# Designing a minibinder against a bacterial SET domain-containing protein

Target sequence: MLVVKTKIKEINGKGIGLIADQEIKKGQPTWVFNSVIDIKVNKKDIPKFAKEFFETYAVDIGKDYVYLNIDNARFKNHSNNPNTKSLGLYKDNIATRDIHVGEEITIDYNEIDVNGVDFNTEN

Starting binder sequence: MDVEKNEKQLEEAVLENIKKQRSISVTFNFSDGTSVKFKFFKTPNPKNPLYLTQSKSEDLSEEKLEFFKKLSKKAEELAEKLKKELS

Computed backbone of the complex, before any changes:
Amino acid sequence: MLVVKTKIKEINGKGIGLIADQEIKKGQPTWVFNSVIDIKVNKKDIPKFAKEFFETYAVDIGKDYVYLNIDNARFKNHSNNPNTKSLGLYKDNIATRDIHVGEEITIDYNEIDVNGVDFNTEN
Amino acid sequence: MDVEKNEKQLEEAVLENIKKQRSISVTFNFSDGTSVKFKFFKTPNPKNPLYLTQSKSEDLSEEKLEFFKKLSKKAEELAEKLKKELS
């Protein structure tokens, strides 16, 4: 769940982004896990009509489940130079620097826990 | 270091999984416990429909760094192909 004031805005060439609507200090929590807002959904329970929505916004967290932020946190974009970081799965996201009103709130998507495939090399 | 097999593994894993889910992580492990990783993440924006992130262990040998550079080039080519298809 977002714990700072935000708005969504079309960002030229990027689509919808999450924008700070308050001053945010370095180290301040920007997102905190809440099981009502940040839902774990069994894939078998996804209605056929909602399938495309979940494919767009939900994160695959395992064989049978997806994870969905039902608030505007789902619009948080990737940056190679982000202003937030995750402290781990279901842990707080914190500001890594001061974030000013009108700045985009971003994270490194490499921090998002996703299903993967492992290969062993010959070396 | 021959990377053609690993380039094919990367492509097949990405193409098979990116149709079913928003993101896919592909890891290549070396025998010394070091690794390289490629993560592809779809977005709902047709102007920027895919992110690619790349990571590696800090202490890769020169041979493993060259392996990473070759696979990174393949990953970037695949990401550009997927971006065009998703646009």
């Amino acid at each position: 769940m977002l714990v700072v004031k935000t708005k969504i805005k079309e960002i030229n060439g990027k689509g919808i982004g999450l924008i700070a609507d308050q001053e945010i200090k370095k180290g301040q929590p920007t997102w905190v896990f809440n099981s009502v807002i940040d839902i774990k959904v069994n894939k078998k329970d996804i209605p056929k009509f909602a399938k495309e929505f979940f494919e767009t916004y939900a994160v695959d967290i395992g064989k049978d489940y997806v994870y969905l932020n039902i608030d505007n946190a789902r619009f948080k974009n990737h940056s190679n130079n982000p202003n937030t970081k995750s402290l781990g799965l279901y842990k707080d996201n914190i500001a890594t620097r001061d974030i000013h009103v009108g700045e985009e709130i971003t994270i490194d998507y490499n921090e998002i826990d996703v299903n993967g495939v492992d290969f062993n090399t010959e070396n | 270091m021959d990377v053609e097999k690993n380039e094919k593994q990367l492509e097949e894993a990405v193409l098979e999984n990116i149709k079913k889910q928003r993101s896919i992580s592909v890891t290549f492990n070396f025998s010394d416990g070091t690794s390289v990783k490629f993560k592809f993440f779809k977005t709902p924006n047709p102007k920027n429909p895919l992110y690619l992130t790349q990571s590696k262990s800090e202490d890769l040998s020169e041979e493993k760094l060259e392996f990473f550079k070759k696979l990174s080039k393949k990953a970037e080519e695949l990401a550009e192909k997927l971006k065009k298809e998703l646009s």

All structures and effects described here were computed from models of the binding interface, not measured.

## Step 1: N6D/F41V

N6D/F41V ranked better than the starting design and became the current lead. In helix 1, D6 hydrogen-bonded to target T121, which the asparagine had only grazed. In strand 2, the smaller V41 kept target Y109 but exchanged I112 for H78. Binder R22 also shifted, leaving the backbone of target T56 and Y57 to pack on Y109 and form a salt bridge with D113, while binder S23 gained a hydrogen bond to that aspartate. Either substitution could have driven the gain.

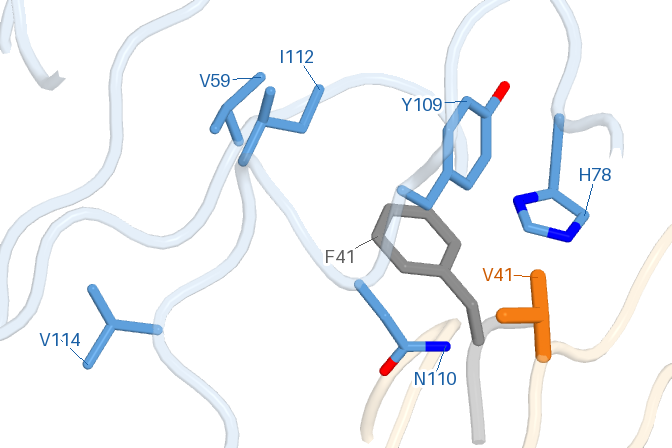
F41V near target H78, Y109 and I112, with the old side chain gray, the new one orange and target residues blue. Each close-up shows one of several predicted models, with close polar atoms joined by dashes; some don't hold up in repeat predictions, and the text doesn't count them.

## Step 2: Q9K/R22K

Q9K/R22K was strongly disfavored by the calculation, which could no longer place the binder reliably. Q9, in helix 1, had rested on target F119, and loop residue R22 had engaged target Y109 and D113. Lysine keeps the charge of arginine but lacks its flat guanidinium group, which may have mattered here.

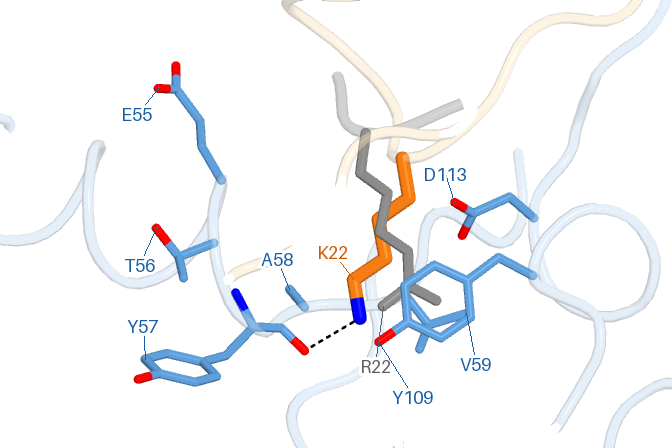
R22K beside target Y109 and D113.

## Step 3: Q21Y/F28L

Q21Y/F28L ranked far worse and left the binding geometry uncertain. Loop residue Q21 had only brushed target N115, whereas F28, in strand 1, had packed against target F119. Losing that aromatic pairing was a plausible cause, although the bulky new tyrosine could also have interfered.

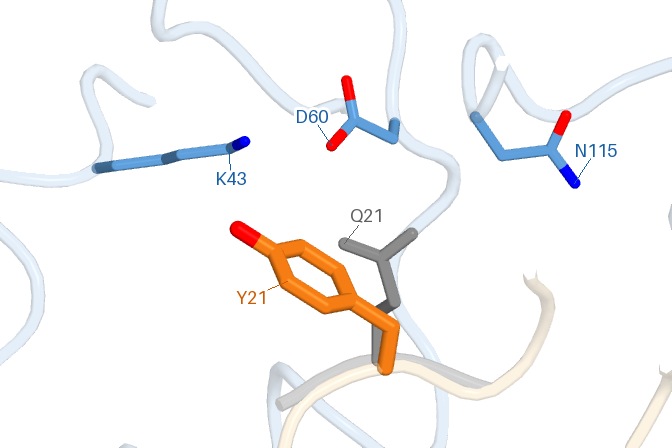
Q21Y, laid onto the earlier design's pose, near target D60 and N115.

## Step 4: D6N/K39R

D6N/K39R was predicted to be harmful. R39, in strand 2, stayed against target N110 and added a salt bridge to D108, but restoring N6 removed the hydrogen bond to target T121. This was consistent with a useful role for D6, without proving it.

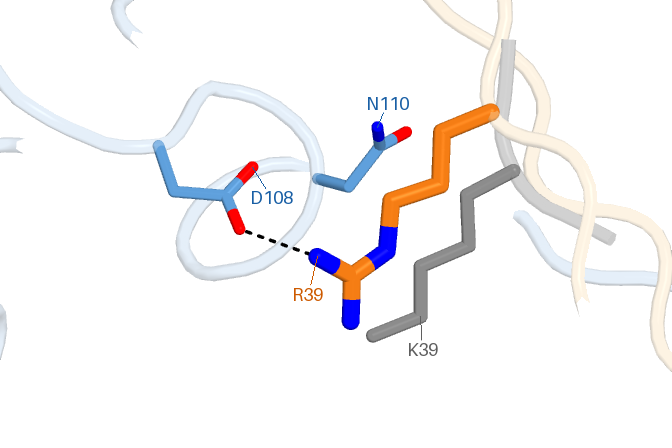
R39 replacing lysine in K39R, beside target D108 and N110.

## Step 5: R22P/S23K/F28H/P44R

With R22P/S23K/F28H/P44R, the modelled interface deteriorated sharply and no dependable pose emerged. Proline could not reproduce the salt bridge from R22 to target D113. The substitutions also removed the S23 hydroxyl, which had bonded to target D113 and N115, and put a more polar ring against target F119. Loop residue P44 had scarcely reached target K14, and its replacement could not be judged among so many changes.

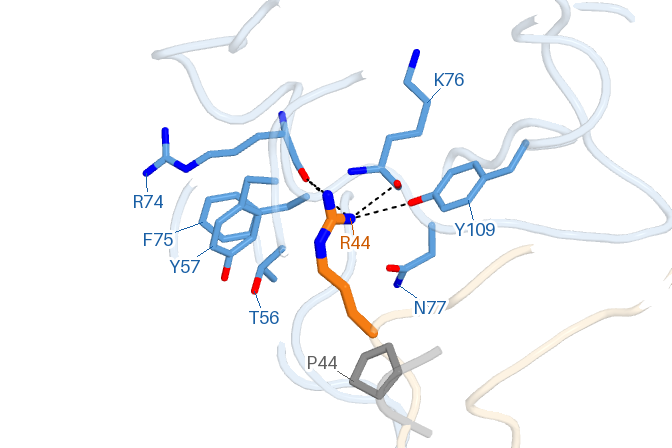
P44R near target T56, Y57, R74 and Y109.

## Step 6: Q9F/N45Y/Y51L/F67Q

Q9F/N45Y/Y51L/F67Q was far less likely to bind, by the model, and its placement was unresolved. Larger rings replaced Q9, against target F119, and loop residue N45, against target K14. Meanwhile, rings were removed from Y51 in strand 3, which had covered target H78 and N80, and F67 in helix 2, which had covered target T121 and N123. Crowding and lost packing were both possible explanations.

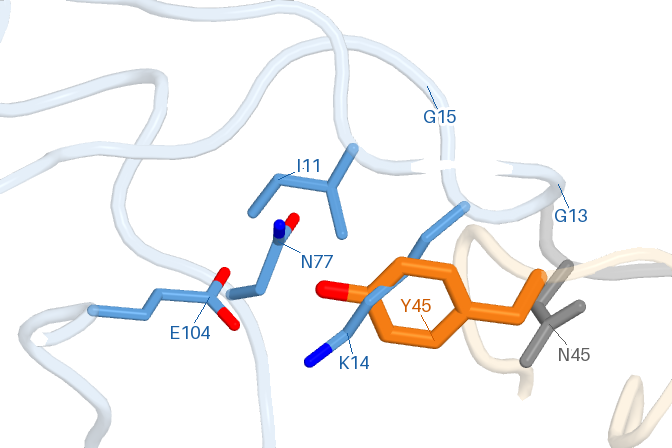
N45Y, laid onto the earlier design's pose, near target G13, K14 and G15.

## Step 7: Q21K/I24V/V41F/E63K

Q21K/I24V/V41F/E63K ranked worse. K21 gained a salt bridge to target D60, V24 in strand 1 lost the isoleucine's packing on target V117, and position 63 in helix 2 had no lasting contact either way. Restoring F41 gave up target H78, and binder R22 and S23 both released target D113. This largely reversed the rearrangement of step 1, suggesting that a bulky residue at 41 hindered the D113 contacts.

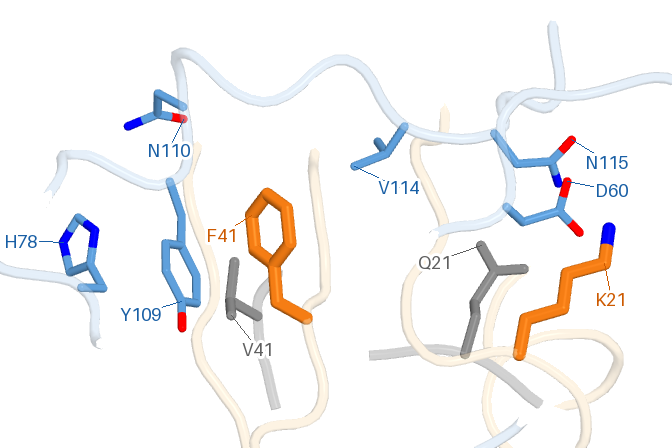
V41F and Q21K with target D60, H78 and Y109.

## Step 8: N29Q/Y51W

The calculation disfavored N29Q/Y51W and gave no trustworthy pose. N29, in strand 1, had hydrogen-bonded to target D118 and paired through its backbone with target F119 and T121, while Y51 had lain against target H78 and N80. Both side chains grew, but the contacts did not reveal which was responsible.

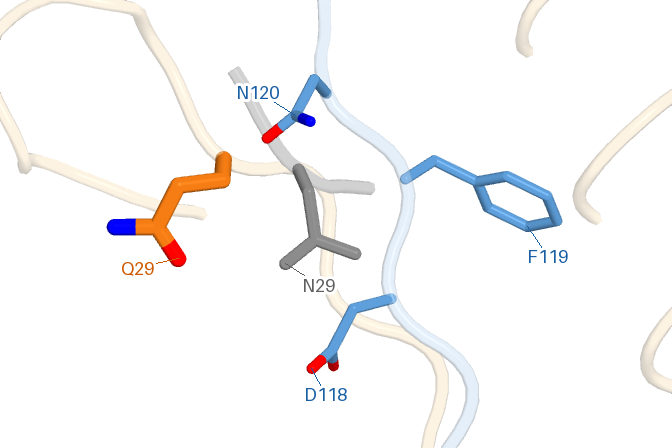
N29Q beside target D118, F119 and N120.

## Step 9: I24V/T53S

I24V/T53S was predicted to be helpful and became the current lead. Each substitution removed a methyl group. V24 only skimmed target V117, on which the isoleucine had packed, and S53 in strand 3 remained as marginal to target N80 as the threonine had been. The contacts did not explain the improvement.

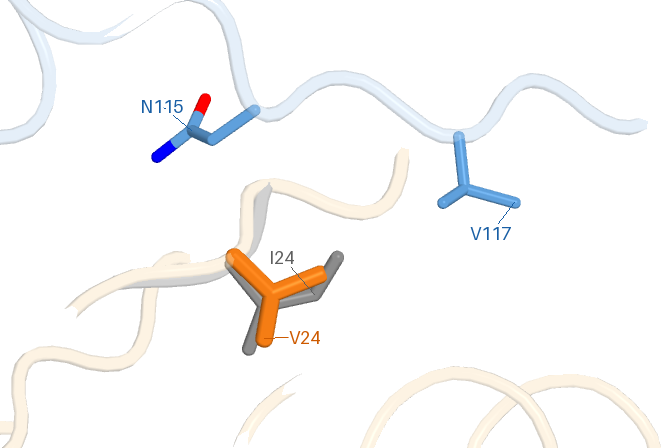
I24V near target N115 and V117.

## Step 10: F30H/V41A

F30H/V41A was predicted to be harmless, ranking about level with the current lead, and was not kept. H30, in strand 1, still packed on target T121 and now hydrogen-bonded to the backbone of N123. A41 retained target H78 but lost Y109, and binder N29 lost its bond to target D118. The gains and losses may have cancelled.

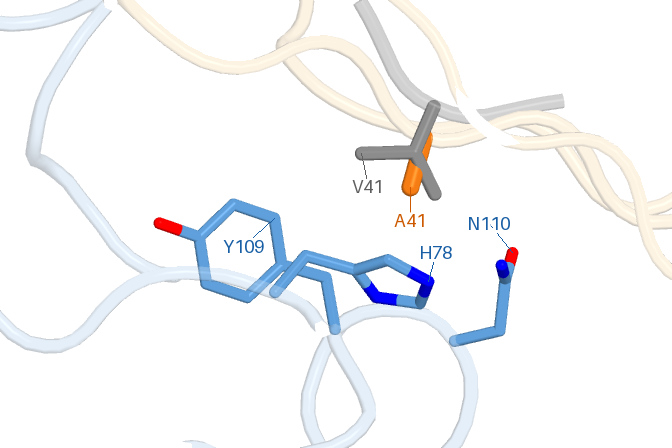
V41A beside target H78, Y109 and N110.

## Step 11: Q21S/R22F

Q21S/R22F ranked far worse, with no well-defined complex. Q21 had been peripheral to target D60 and N115, so suspicion fell mainly on position 22. Phenylalanine might pack against target Y109, but it could offer no charge to target D113.

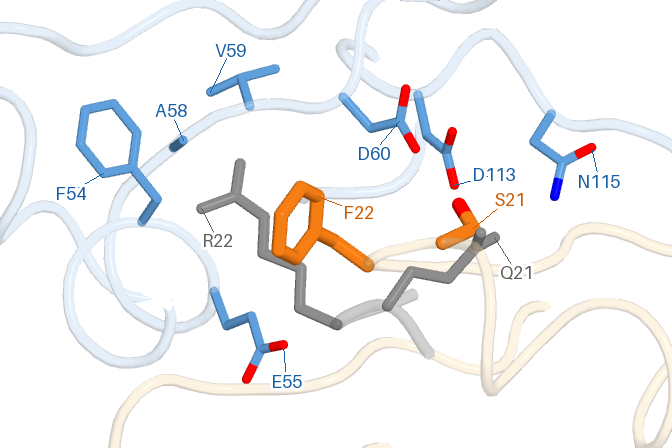
R22F and Q21S near target D60, D113 and N115.

## Step 12: D6L/R22K

The modelled interface deteriorated greatly with D6L/R22K, and the pose became unreliable. Leucine could not make the hydrogen bonds that D6 now formed with target T121 and N123. Lysine at 22 had again accompanied a large loss, hinting that positive charge alone was insufficient at target D113, though it was never tested by itself.

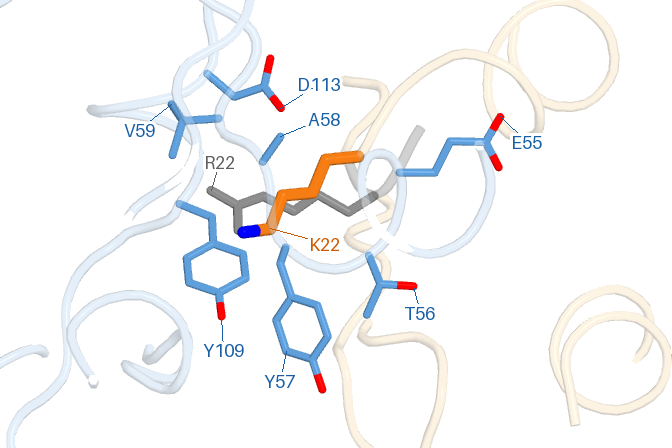
R22K near target Y57, Y109 and D113.

## Step 13: A13I/K20P

A13I/K20P was predicted to be very harmful, and the binder found no convincing position. Both sites lay in helix 1. A13 had fitted against target F119, where isoleucine may have been too large. K20 had hardly met target E55, but proline lacks a backbone amide hydrogen and could have disturbed the helix.

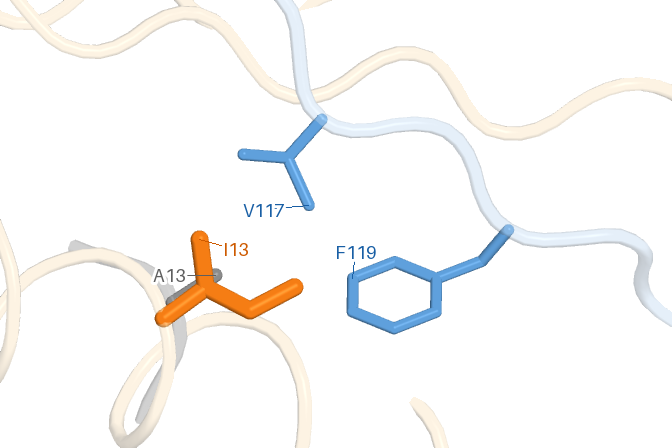
A13I, laid onto the earlier design's pose, beside target V117 and F119.

## Step 14: K39R/V41I

By the model, K39R/V41I was much less likely to bind, and its docking was uncertain. K39 had packed on target N110, and V41 on target H78 and Y109. R39 had allowed a defined pose in step 4, so isoleucine or the combination may have fitted poorly. Size alone was an incomplete explanation, because the larger F41 had also allowed one.

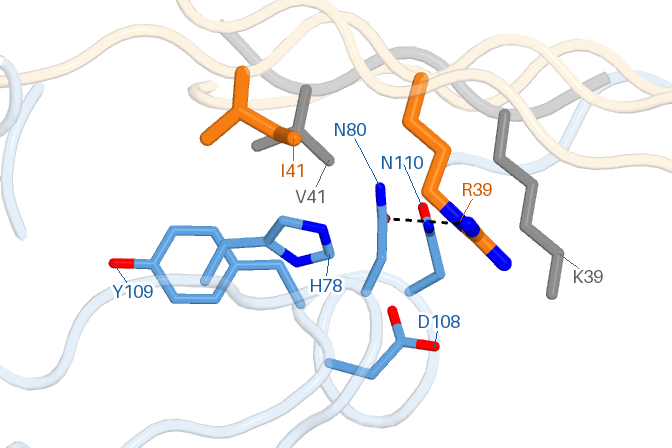
V41I and K39R with target H78, D108, Y109 and N110.

## Step 15: T27N/V41H

T27N/V41H was heavily disfavored and yielded no credible binding arrangement. T27, in strand 1, had paired through its backbone with target V117 and F119. Asparagine favors strand geometry less than the beta-branched threonine does, which may have weakened that pairing. Histidine also brought a polar ring to the spot where V41 had met target H78 and Y109.

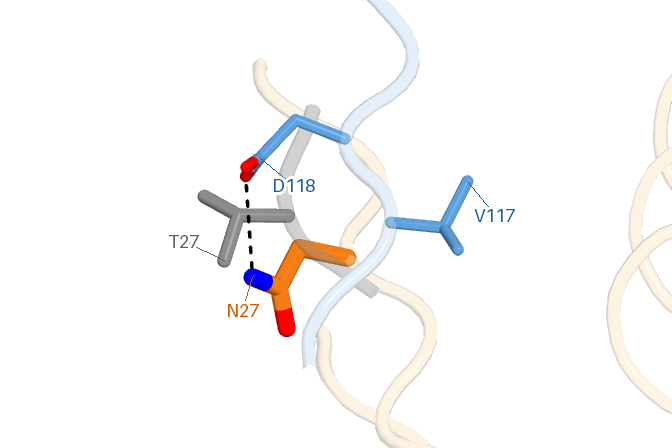
T27N beside target V117 and D118.

## Step 16: V41S/F67S

V41S/F67S ranked far below the current lead, with the pose left in doubt. Small polar side chains replaced the nonpolar ones that had packed on target H78 and Y109 (V41) and target T121 and N123 (F67). Since alanine at 41 had been tolerated in step 10, the added polarity or the missing F67 ring seemed likelier causes than smallness at 41.

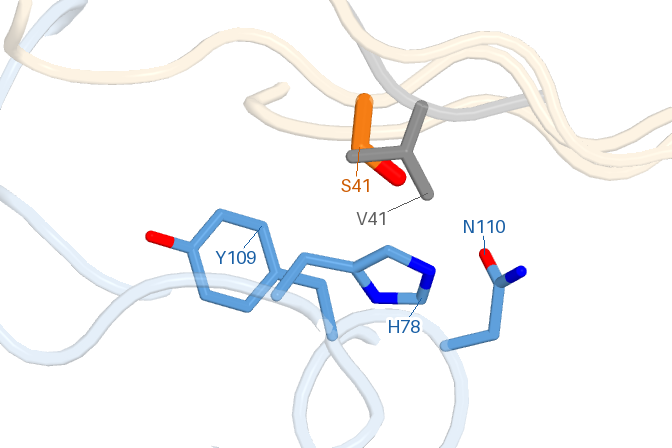
V41S near target H78, Y109 and N110.

## Step 17: V24F/K47R

V24F/K47R caused a steep deterioration of the modelled interface, which no longer had a clear geometry. V24 had sat just at the edge of target N110, N115 and V117, where a phenyl ring might have crowded the paired strands. Loop residue K47 had rested on target G13, and a contribution from its replacement could not be excluded.

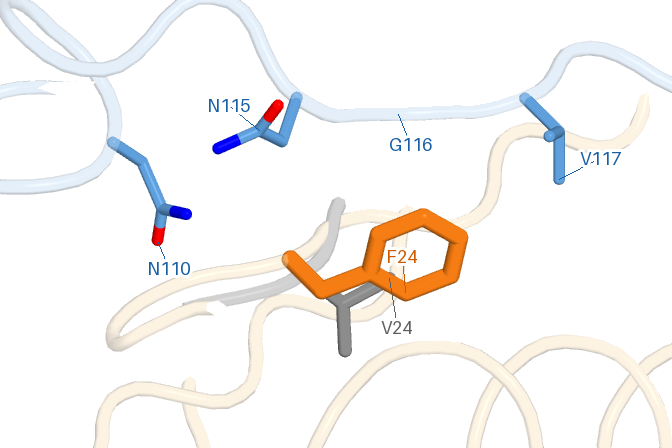
V24F near target N110, N115 and V117.

## Step 18: N29W/T43G/P44R/N45S

N29W/T43G/P44R/N45S was strongly favored by the calculation and became the current lead. W29 preserved the backbone pairing with target F119 and T121, kept a hydrogen bond to D118 and added packing against it.

The other substitutions remodelled a binder loop. P44 had made no persistent contact, but R44 packed on target T56 and Y57 and hydrogen-bonded to Y109 and the backbone of R74. Its long side chain and polar tip suited this mixed surface. S45 kept target K14 and added G13, while binder K47 and N48 gained hydrogen bonds to target N12 and the G13 backbone, respectively. Position 43 stayed clear of the target, though glycine may have let the loop adjust. No substitution could be credited alone, and P44R had also been part of the large loss in step 5.

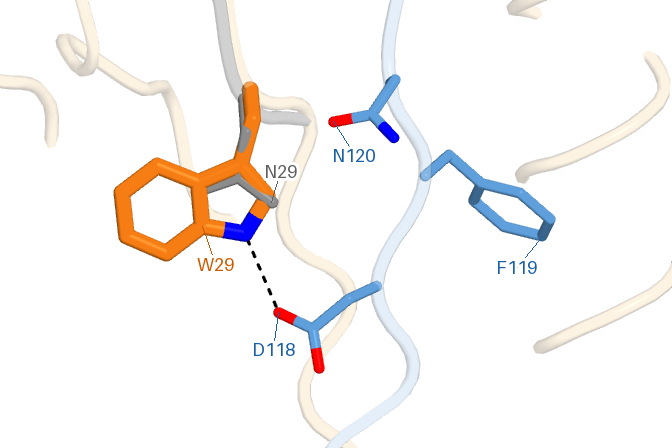
N29W beside target D118, F119 and N120.

## Step 19: R22Q/F67Y

R22Q/F67Y ranked far worse and was not kept. Q22 still packed on target Y109, but its neutral amide could not maintain the salt bridge with D113. Y67 gained a hydrogen bond to target T121 but lost packing on N123, and binder D6 and F30 also lost contacts with N123. Either site could have accounted for the decline.

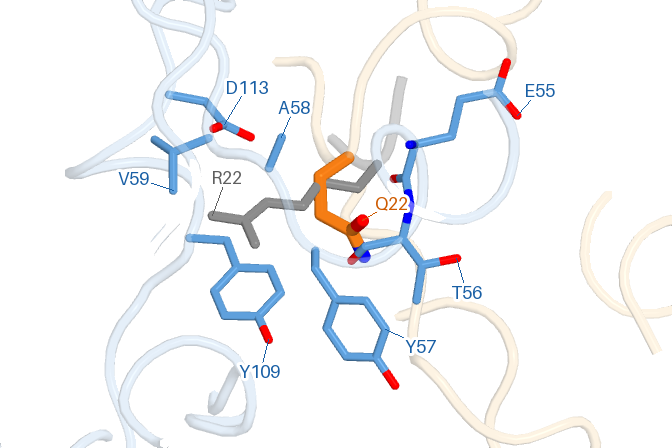
R22Q beside target Y109 and D113.

## What the predictions favored

The best design came from step 18 and carried N6D/I24V/N29W/F41V/T43G/P44R/N45S/T53S. It ranked far better than the start and had a confidently predicted interface.

Final binder sequence: MDVEKDEKQLEEAVLENIKKQRSVSVTFWFSDGTSVKFKFVKGRSPKNPLYLSQSKSEDLSEEKLEFFKKLSKKAEELAEKLKKELS

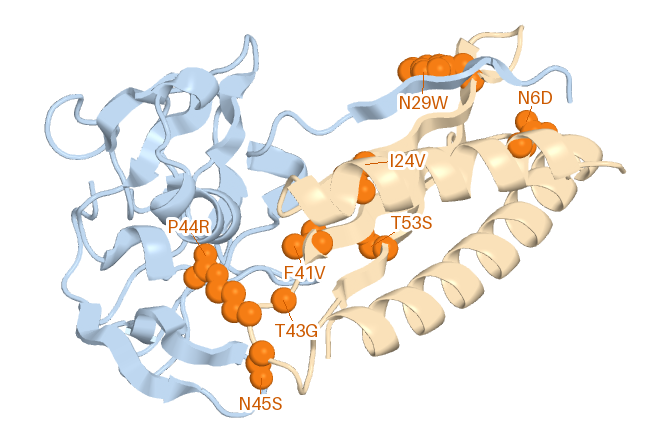
The final complex, with the target pale blue, the binder pale orange and side chains that differ from the start as orange spheres.

The predictions favored a binder whose strand 1 paired, through the backbones of S25, T27 and W29, with target N115, V117, F119 and T121. Binder Q9, A13, V26 and F28 packed around target F119. Farther along, binder F30 and F67 covered target T121 and N123, with D6 supplying hydrogen bonds. Histidine at 30 appeared tolerable.

Target D113 was best served by arginine at binder position 22, supported by S23. Every variant that replaced R22 ranked far worse, although each carried other substitutions. Target H78 and Y109 suited a small nonpolar side chain at binder position 41, with Y51 also against H78. The best loop combined G43, R44 and S45, reaching target T56, Y57, R74 and Y109 as well as G13 and K14.

The changes to avoid, all inferred from combined substitutions, were replacing R22, F28 or F67, adding bulk at 13 or 24, introducing proline into helix 1, and making 41 larger or polar. Extra salt bridges to target D60 or D108 did not rescue variants that had lost hydrogen bonds elsewhere.